Engineer: The target is a DUF2947 domain-containing protein from Gammaproteobacteria: MKYIPLSEYKHAWVFRHAELTVPAEDLEQIKPLTPTAANDLWRNNISKQGKNPDDLADDDWPMLPLSWDAKGHWQERWESDDAQMPEEIVEELNFNIGWTPETTVYYCIDSDAVIETRWDIFCRHWKNFLFFDDNTILIGRKRKQAVQFHQDGTFDIGVKGTVPSASE

The starting nanobody, numbered sequentially, is: EVQLVESGGGLVQPGGSLRLSCTASGMDLIRYLTGWYRQAPGNQRELAATINSLGYTYYADSVKGRFTISRDKNTVYLQMNSLKPEDTAVYYCHLSMRPEGGTYTDYWGQGTQVTVSS

Computed backbone of the complex, before any changes:
């Protein structure tokens, strides 16, 4: 897996937000992929056809209703009086997902924009990741589960499907 | 096609105020990450302020408390108060969005000059 330094990621400023502080040790675990590596991961896990979550083919697994089996709300937790309580969304996610803190996850923004991190890092800093969310898909390395965050302030939890190809 | 047109720059004395505007032709800016970058001579372009689709804002430390970003349907504004000589720069409107069939792409205005001098 090839990475760019976080300082070279065009939206790295979200992780330096003064009111959403990220400790230096956690920043070391926030690893944007190179565009080429992101594209390879996207094509192998999301779609060979679509380049972003709004441009997926009808047979891509995120477009299939049976892929999704639980729903939650992330925006309401952002707007709560306790902006320092990320654990409410974490509790909801963990109830439906059996990932360990050390599970490697991929925050899949677009076919050329994927951030690799640990599950515990995402859970501590989800407001930084979702600061400008646009239907981003979260998957785990060697895991079946997936999350899709939506601009309407909800998220879906379900199971990652296989990626359709032109040949068998 | 996305076109961003800035206005409101000019020459102002220290302590003065300016209001920058950026209009996006034929699109609803509320749903996108929009903001203002600035570039002083000899420096790299830096983020000054941004506002996300939910209305949450980010300000660089150098402008926090003096600048206020806001928006309406097709215009993003930067109210700049208590201006200092170090605020002298070209200010660029910025929009980040997915074009149809593409990935997140940055769109820039041509820039408007702000000069703060006595």
């Amino acid at each position: 897996m090839k990475y760019i330094p976080l300082s070279e990621y065009k939206h790295a400023w979200v992780f330096r937000h003064a009111e959403l502080t990220v400790p230096a040790e956690d920043l070391e675990q926030i690893k944007p992929l190179t565009p080429t590596a992101a594209n390879d991961l996207w094509r192998n896990n999301i779609s060979k056809q679509g380049k972003n979550p709004d441009d997926l083919a009808d047979d891509d697994w995120p477009m299939l209703p049976l892929s999704w089996d639980a729903k939650g709300h992330w925006q309401e937790r952002w707007e709560s009086d306790d902006a320092q309580m990320p654990e409410e969304i974490v509790e909801e996610l963990n109830f439906n997902i059996g990932w360990t803190p050390e599970t490697t996850v991929y925050y899949c923004i677009d076919s050329d924009a994927v951030i690799e991190t640990r599950w515990d890092i995402f859970c501590r800093h989800w407001k930084n990741f979702l600061f400008f969310d646009d239907n981003t898909i979260l998957i785990g390395r060697k895991r079946k589960q997936a999350v899709q965050f939506h601009q309407d302030g909800t998220f879906d939890i379900g199971v990652k499907g296989t990626v359709p190809s032109a040949s068998e | 096609e996305v076109q961003l047109v800035e206005s409101g720059g000019g020459l102002v004395q220290p302590g003065g105020s300016l209001r920058l505007s950026c209009t996006a032709s034929g699109m609803d800016l509320i749903r996108y990450l929009t903001g203002w970058y600035r570039q002083a001579p000899g420096n790299q372009r830096e983020l000054a302020a941004t506002i996300n689709s939910l209305g949450y804002t980010y300000y660089a430390d150098s402008v926090k408390g003096r600048f206020t970003i806001s928006r309406d349907k097709n215009t993003v504004y930067l109210q700049m108060n208590s201006l200092k000589p170090e605020d002298t720069a070209v200010y660029y409107c910025h929009l980040s969005m997915r074009p149809e069939g593409g990935t997140y792409t940055d769109y820039w205005g041509q820039g408007t000059q702000v000069t703060v001098s006595s």

Analyst: All structures and binding effects here are computed predictions rather than measurements.

Engineer: True or false: R31S/E100P/G102R/T103G makes the nanobody a weaker binder.

Analyst: True, it is predicted to be weaker. The substitutions remove binder T103's side chain, which hydrogen-bonds to target D112, but the variant cannot be placed reliably and no single change can be blamed.

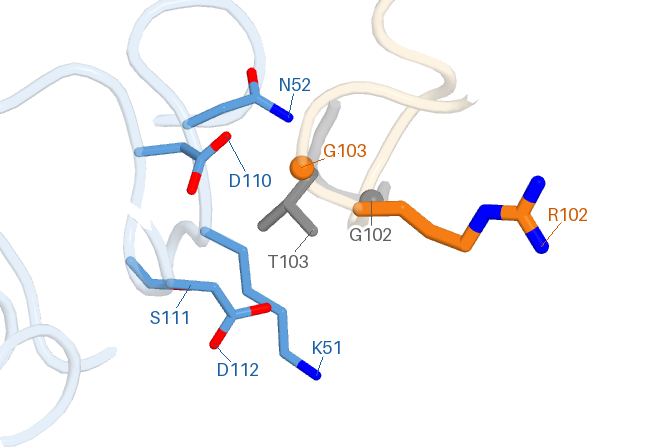
T103G and G102R near target K51, N52, D110 and D112, with old side chains gray, new ones orange and target residues blue. Each close-up shows one of several predicted models, with close polar atoms joined by dashes; some don't hold up in repeat predictions, and the text doesn't count them.

Engineer: Does N52Y/Y56H/Y58S/R98I make it less sticky toward the target?

Analyst: Yes, far less in the prediction, with no dependable pose. Isoleucine cannot make binder R98's salt bridges to target D54, D110 and D134, though the accompanying CDR2 changes may matter too.

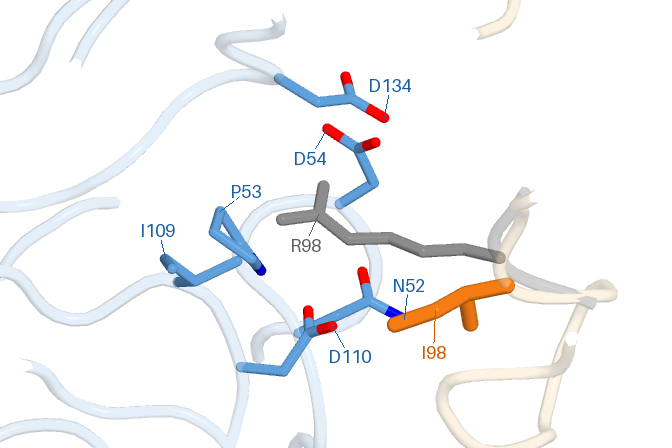
R98I, laid onto the earlier design's pose, near target D54, D110 and D134.

Engineer: Is complex formation favoured or disfavoured by Y56F?

Analyst: Neither; predicted binding is about the same, so the starting design stays. The CDR2 ring still rests against target W78 while trading F131 for E79, suggesting the hydroxyl is dispensable.

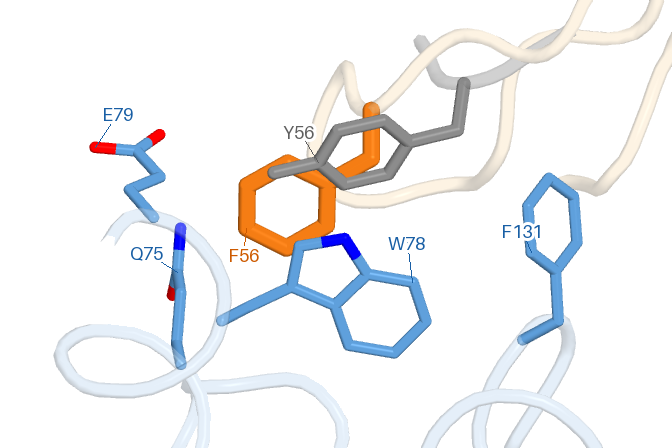
Y56F beside target W78, E79 and F131.

Engineer: Does R98W sacrifice binding strength?

Analyst: Yes, predicted strength falls. Tryptophan at this CDR3 position still touches target N52 and P53 and hydrogen-bonds to D110, but the salt bridges disappear. This cluster of aspartates probably needs a positive partner.

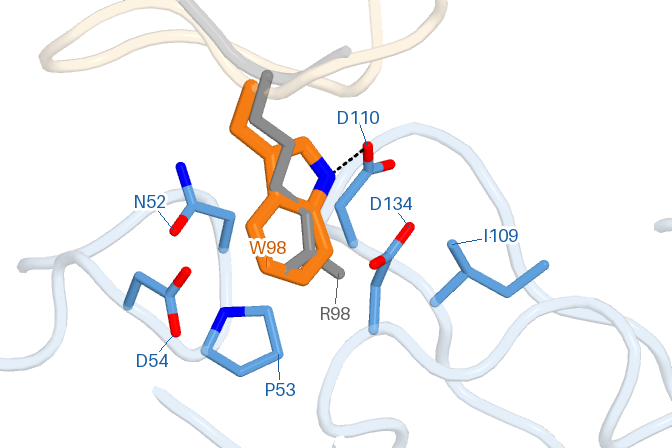
R98W among target D54, D110 and D134.

Engineer: Does R31K improve complementarity at the interface?

Analyst: Predicted binding improves, and this becomes the best design so far. The contacts don't explain why: the CDR1 arginine only grazes target Q151, lysine makes no lasting contact, and binder R98 loses its salt bridge to target D134.

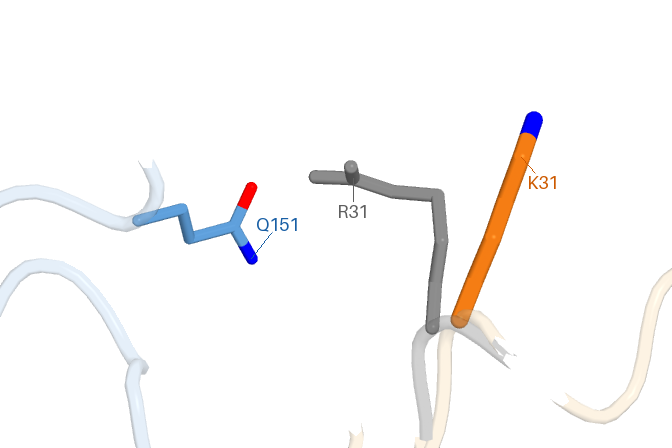
R31K near target Q151.

Engineer: What verdict would you give T103G on its own?

Analyst: Very unfavourable; predicted binding drops sharply and the pose is uncertain. This CDR3 threonine lies against target K51, D110 and D112, hydrogen-bonding to D112. Glycine offers no side chain and may also loosen the loop.

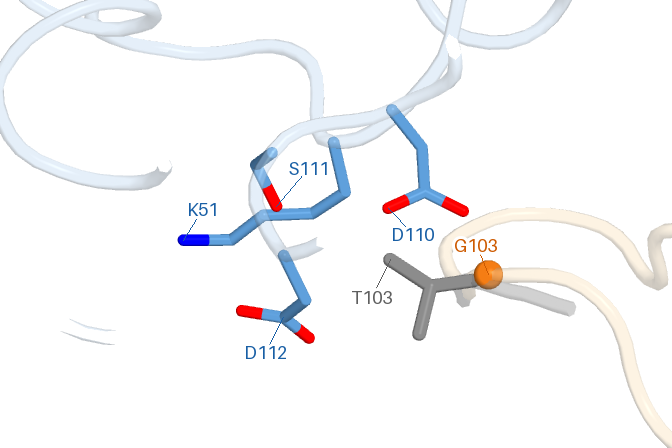
T103G near target K51, D110 and D112.

Engineer: True or false: T103E weakens binding.

Analyst: True, the predicted weakening is large, again without a reliable pose. Glutamate would put a negative charge beside target D110 and D112, so repulsion is a plausible cause.

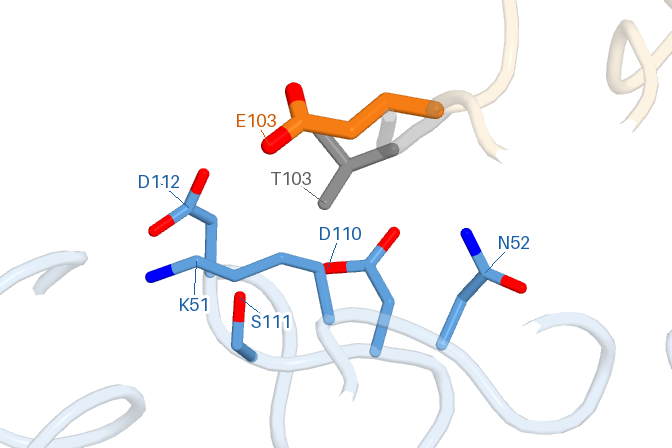
T103E near target K51, D110 and D112.

Engineer: With Y58L, does the binder become less sticky?

Analyst: No, it is predicted to be stickier, making this the best design so far. The CDR2 leucine keeps tyrosine's contacts with target W13, H17 and F131 and adds E19 and L20. Binder Y59 gains a backbone hydrogen bond to target E19, and binder L33 reaches target F131, although binder D106 loses its salt bridge to target K10. The smaller side chain may let the loop settle closer.

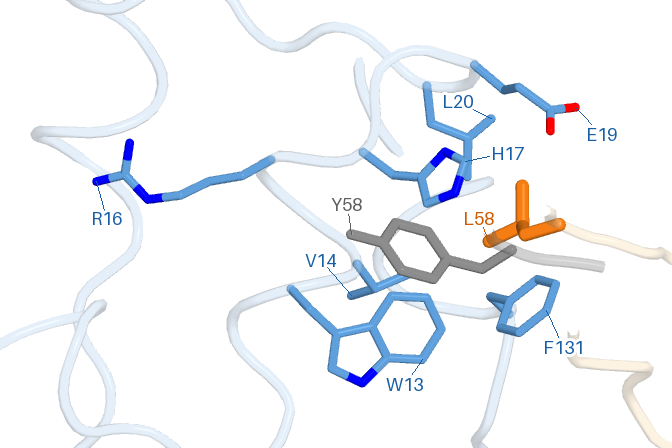
Y58L among target W13, H17, E19, L20 and F131.

Engineer: Is complex formation favoured or disfavoured by I30R/Y56F/G102R/T103N?

Analyst: Favoured in the prediction, so all four join K31 and L58 in the best design so far. Binder N103 hydrogen-bonds to target N52 and S111 as well as threonine's partner, D112. Binder R102 keeps glycine's backbone bond to target N52, F56 adds contact with target E79, and R30 has no stable partner. This variant alone cannot apportion the credit.

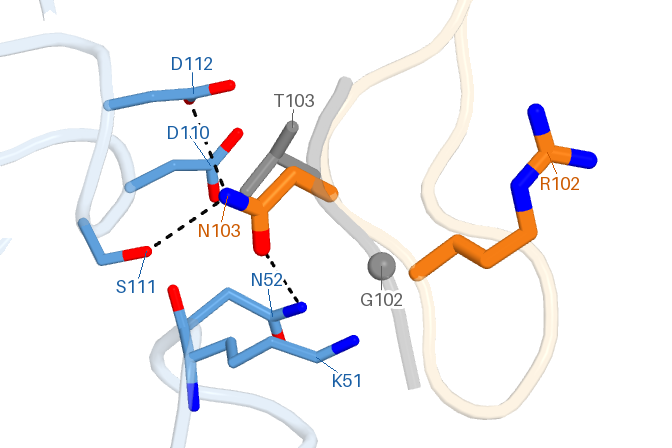
T103N and G102R near target N52, S111 and D112.

Engineer: Does L33I sacrifice binding strength?

Analyst: Yes, predicted strength declines. This CDR1 leucine touches both target F131 and F132, whereas isoleucine keeps only F132, and binder L58 and Y59 lose their hold on target E19. Branching nearer the backbone apparently fits less well.

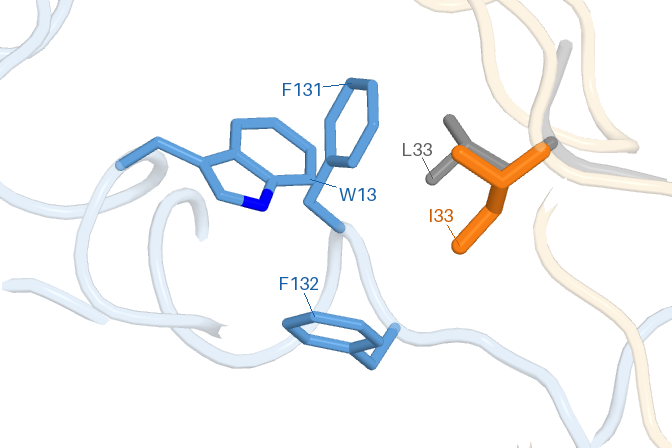
L33I near target W13, F131 and F132.

Engineer: Does N103T improve complementarity?

Analyst: No, predicted binding worsens. Threonine keeps the hydrogen bond to target D112 but loses those to N52 and S111, along with the K51 contact. This reversal isolates asparagine's contribution, probably from an amide that both donates and accepts hydrogen bonds.

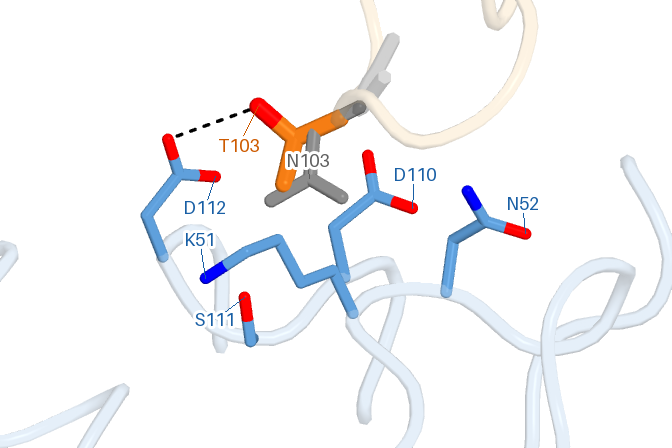
N103T near target K51, N52, S111 and D112.

Engineer: What is your verdict on L58Y?

Analyst: Unfavourable; predicted binding goes down. Tyrosine retains target W13 and H17 but gives up E19, L20 and F131, and binder L33 and T50 also lose target F131. Leucine again appears to seat this region better.

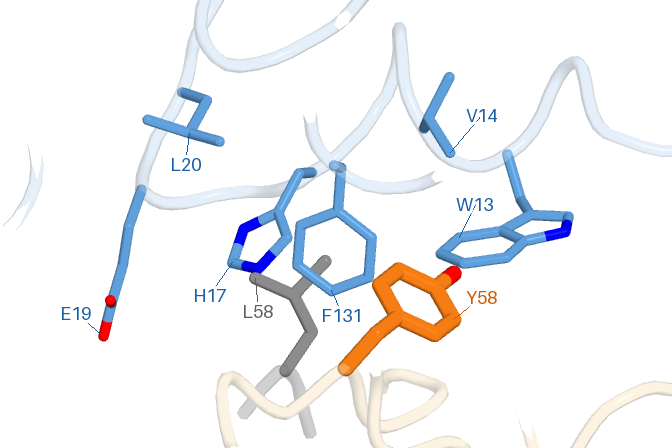
L58Y among target W13, H17, E19, L20 and F131.

Engineer: True or false: L33F makes a weaker binder.

Analyst: True, a much weaker one in the prediction. Phenylalanine keeps target F132 but loses F131. Binder S53 and L54 now meet target Q151 while binder L58 leaves target E19 and L20, suggesting that the bulky ring displaces the interface.

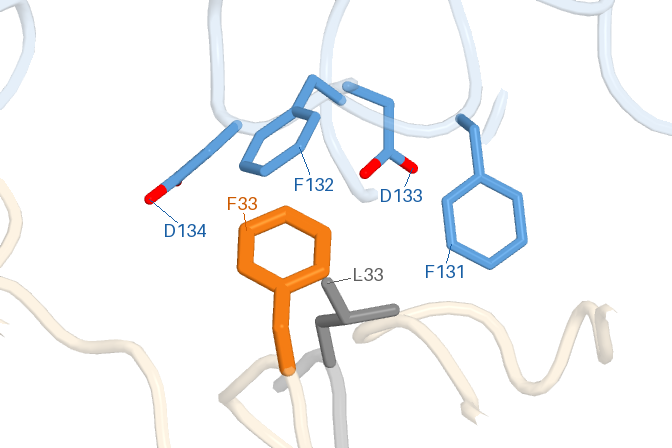
L33F near target F131 and F132.

Engineer: Does L33V/L54H/S96Q/N103R make it less sticky?

Analyst: Yes, predicted stickiness falls steeply, with no trustworthy pose. The variant replaces binder L33 and N103, both sensitive positions, and L54, which lies against target W74, Q75 and D152. Their effects cannot be separated.

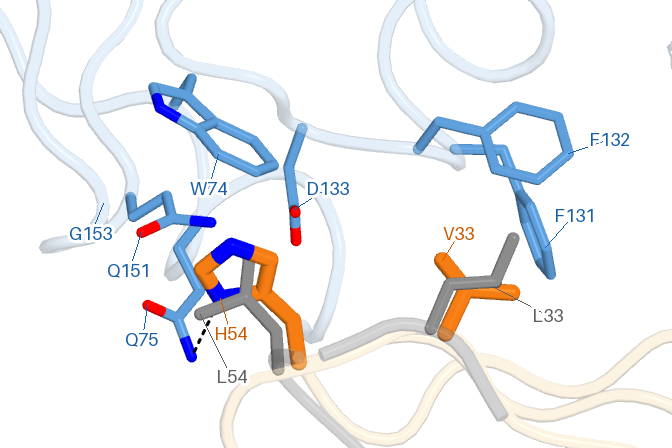
L54H and L33V near target W74, Q75, F131 and F132.

Engineer: Is complex formation favoured or disfavoured by L33M?

Analyst: Strongly disfavoured, according to the prediction. Methionine touches target W13 and F131 but loses F132, and backbone hydrogen bonds vanish from binder K31 to target Q151 and from binder Y59 to target H17 and E19. Hydrophobicity alone seems insufficient without leucine's shape.

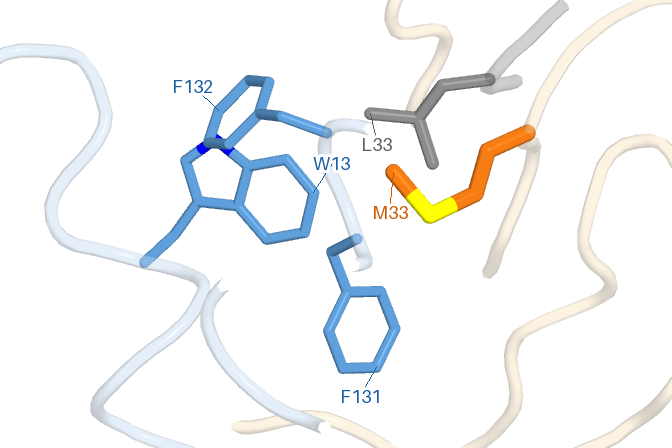
L33M near target W13, F131 and F132.

Engineer: Does L54W/F56Y/N103L/Y104H sacrifice binding strength?

Analyst: Yes, the predicted loss is large. Binder W54 gains target W78 and F131, and Y56 trades target E79 for F131. However, L103 cannot make asparagine's side-chain hydrogen bonds, H104 loses the backbone bonds to target K10 and D110, and binder R98 loses its salt bridge to D110. The polar losses may outweigh the extra packing, though no substitution is isolated.

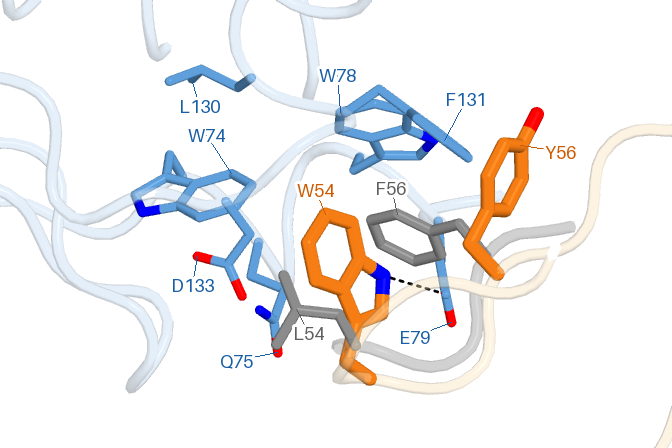
L54W and F56Y near target W74, W78, E79 and F131.

Engineer: Does Y59F improve complementarity?

Analyst: No, predicted binding is essentially unchanged, so Y59 stays. Both residues hydrogen-bond to target H17 and E19 through the binder's backbone, which probably makes the hydroxyl unimportant.

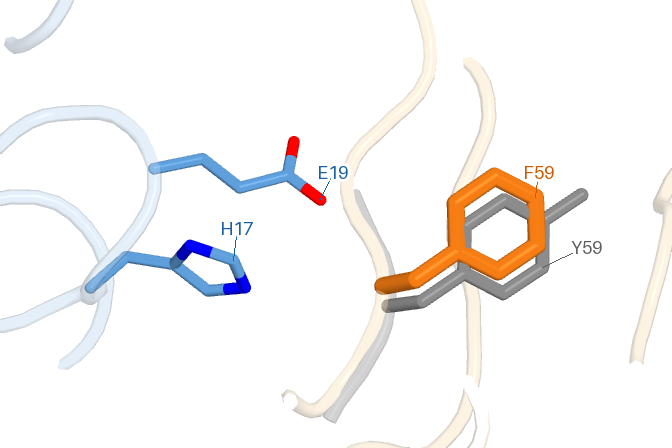
Y59F near target H17 and E19.

Engineer: Which design is best overall?

Analyst: The one carrying I30R/R31K/Y56F/Y58L/G102R/T103N, which has a confidently modelled interface and is predicted to bind far better than the start: EVQLVESGGGLVQPGGSLRLSCTASGMDLRKYLTGWYRQAPGNQRELAATINSLGFTLYADSVKGRFTISRDKNTVYLQMNSLKPEDTAVYYCHLSMRPEGRNYTDYWGQGTQVTVSS

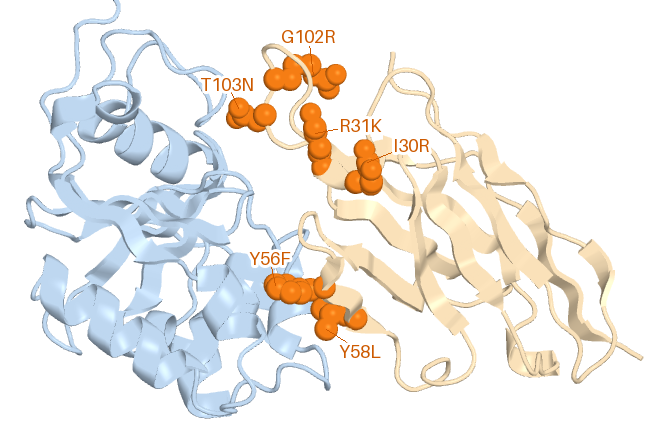
The final complex, with the target pale blue, the binder pale orange and side chains that differ from the start as orange spheres.

Engineer: What does this target want from a binder?

Analyst: The predictions favour well-fitted hydrophobic side chains from CDR1 and CDR2. That means leucine at binder position 33 against target F131 and F132, and leucine at 58 against target W13, L20 and F131. Binder L47 and T50 also cover target W13, binder L54 meets target W74, and either phenylalanine or tyrosine at 56 suits target W78.

In CDR3, they favour arginine at 98 for target D54, D110 and D134, and asparagine at 103 for target N52, S111 and D112. Backbone hydrogen bonds from binder positions 59, 102 and 104 support these contacts, and lysine is preferred to arginine at 31 for unclear reasons.

They argue against isoleucine, phenylalanine or methionine at 33, tyrosine at 58, losing the positive charge at 98, and glycine or glutamate at 103.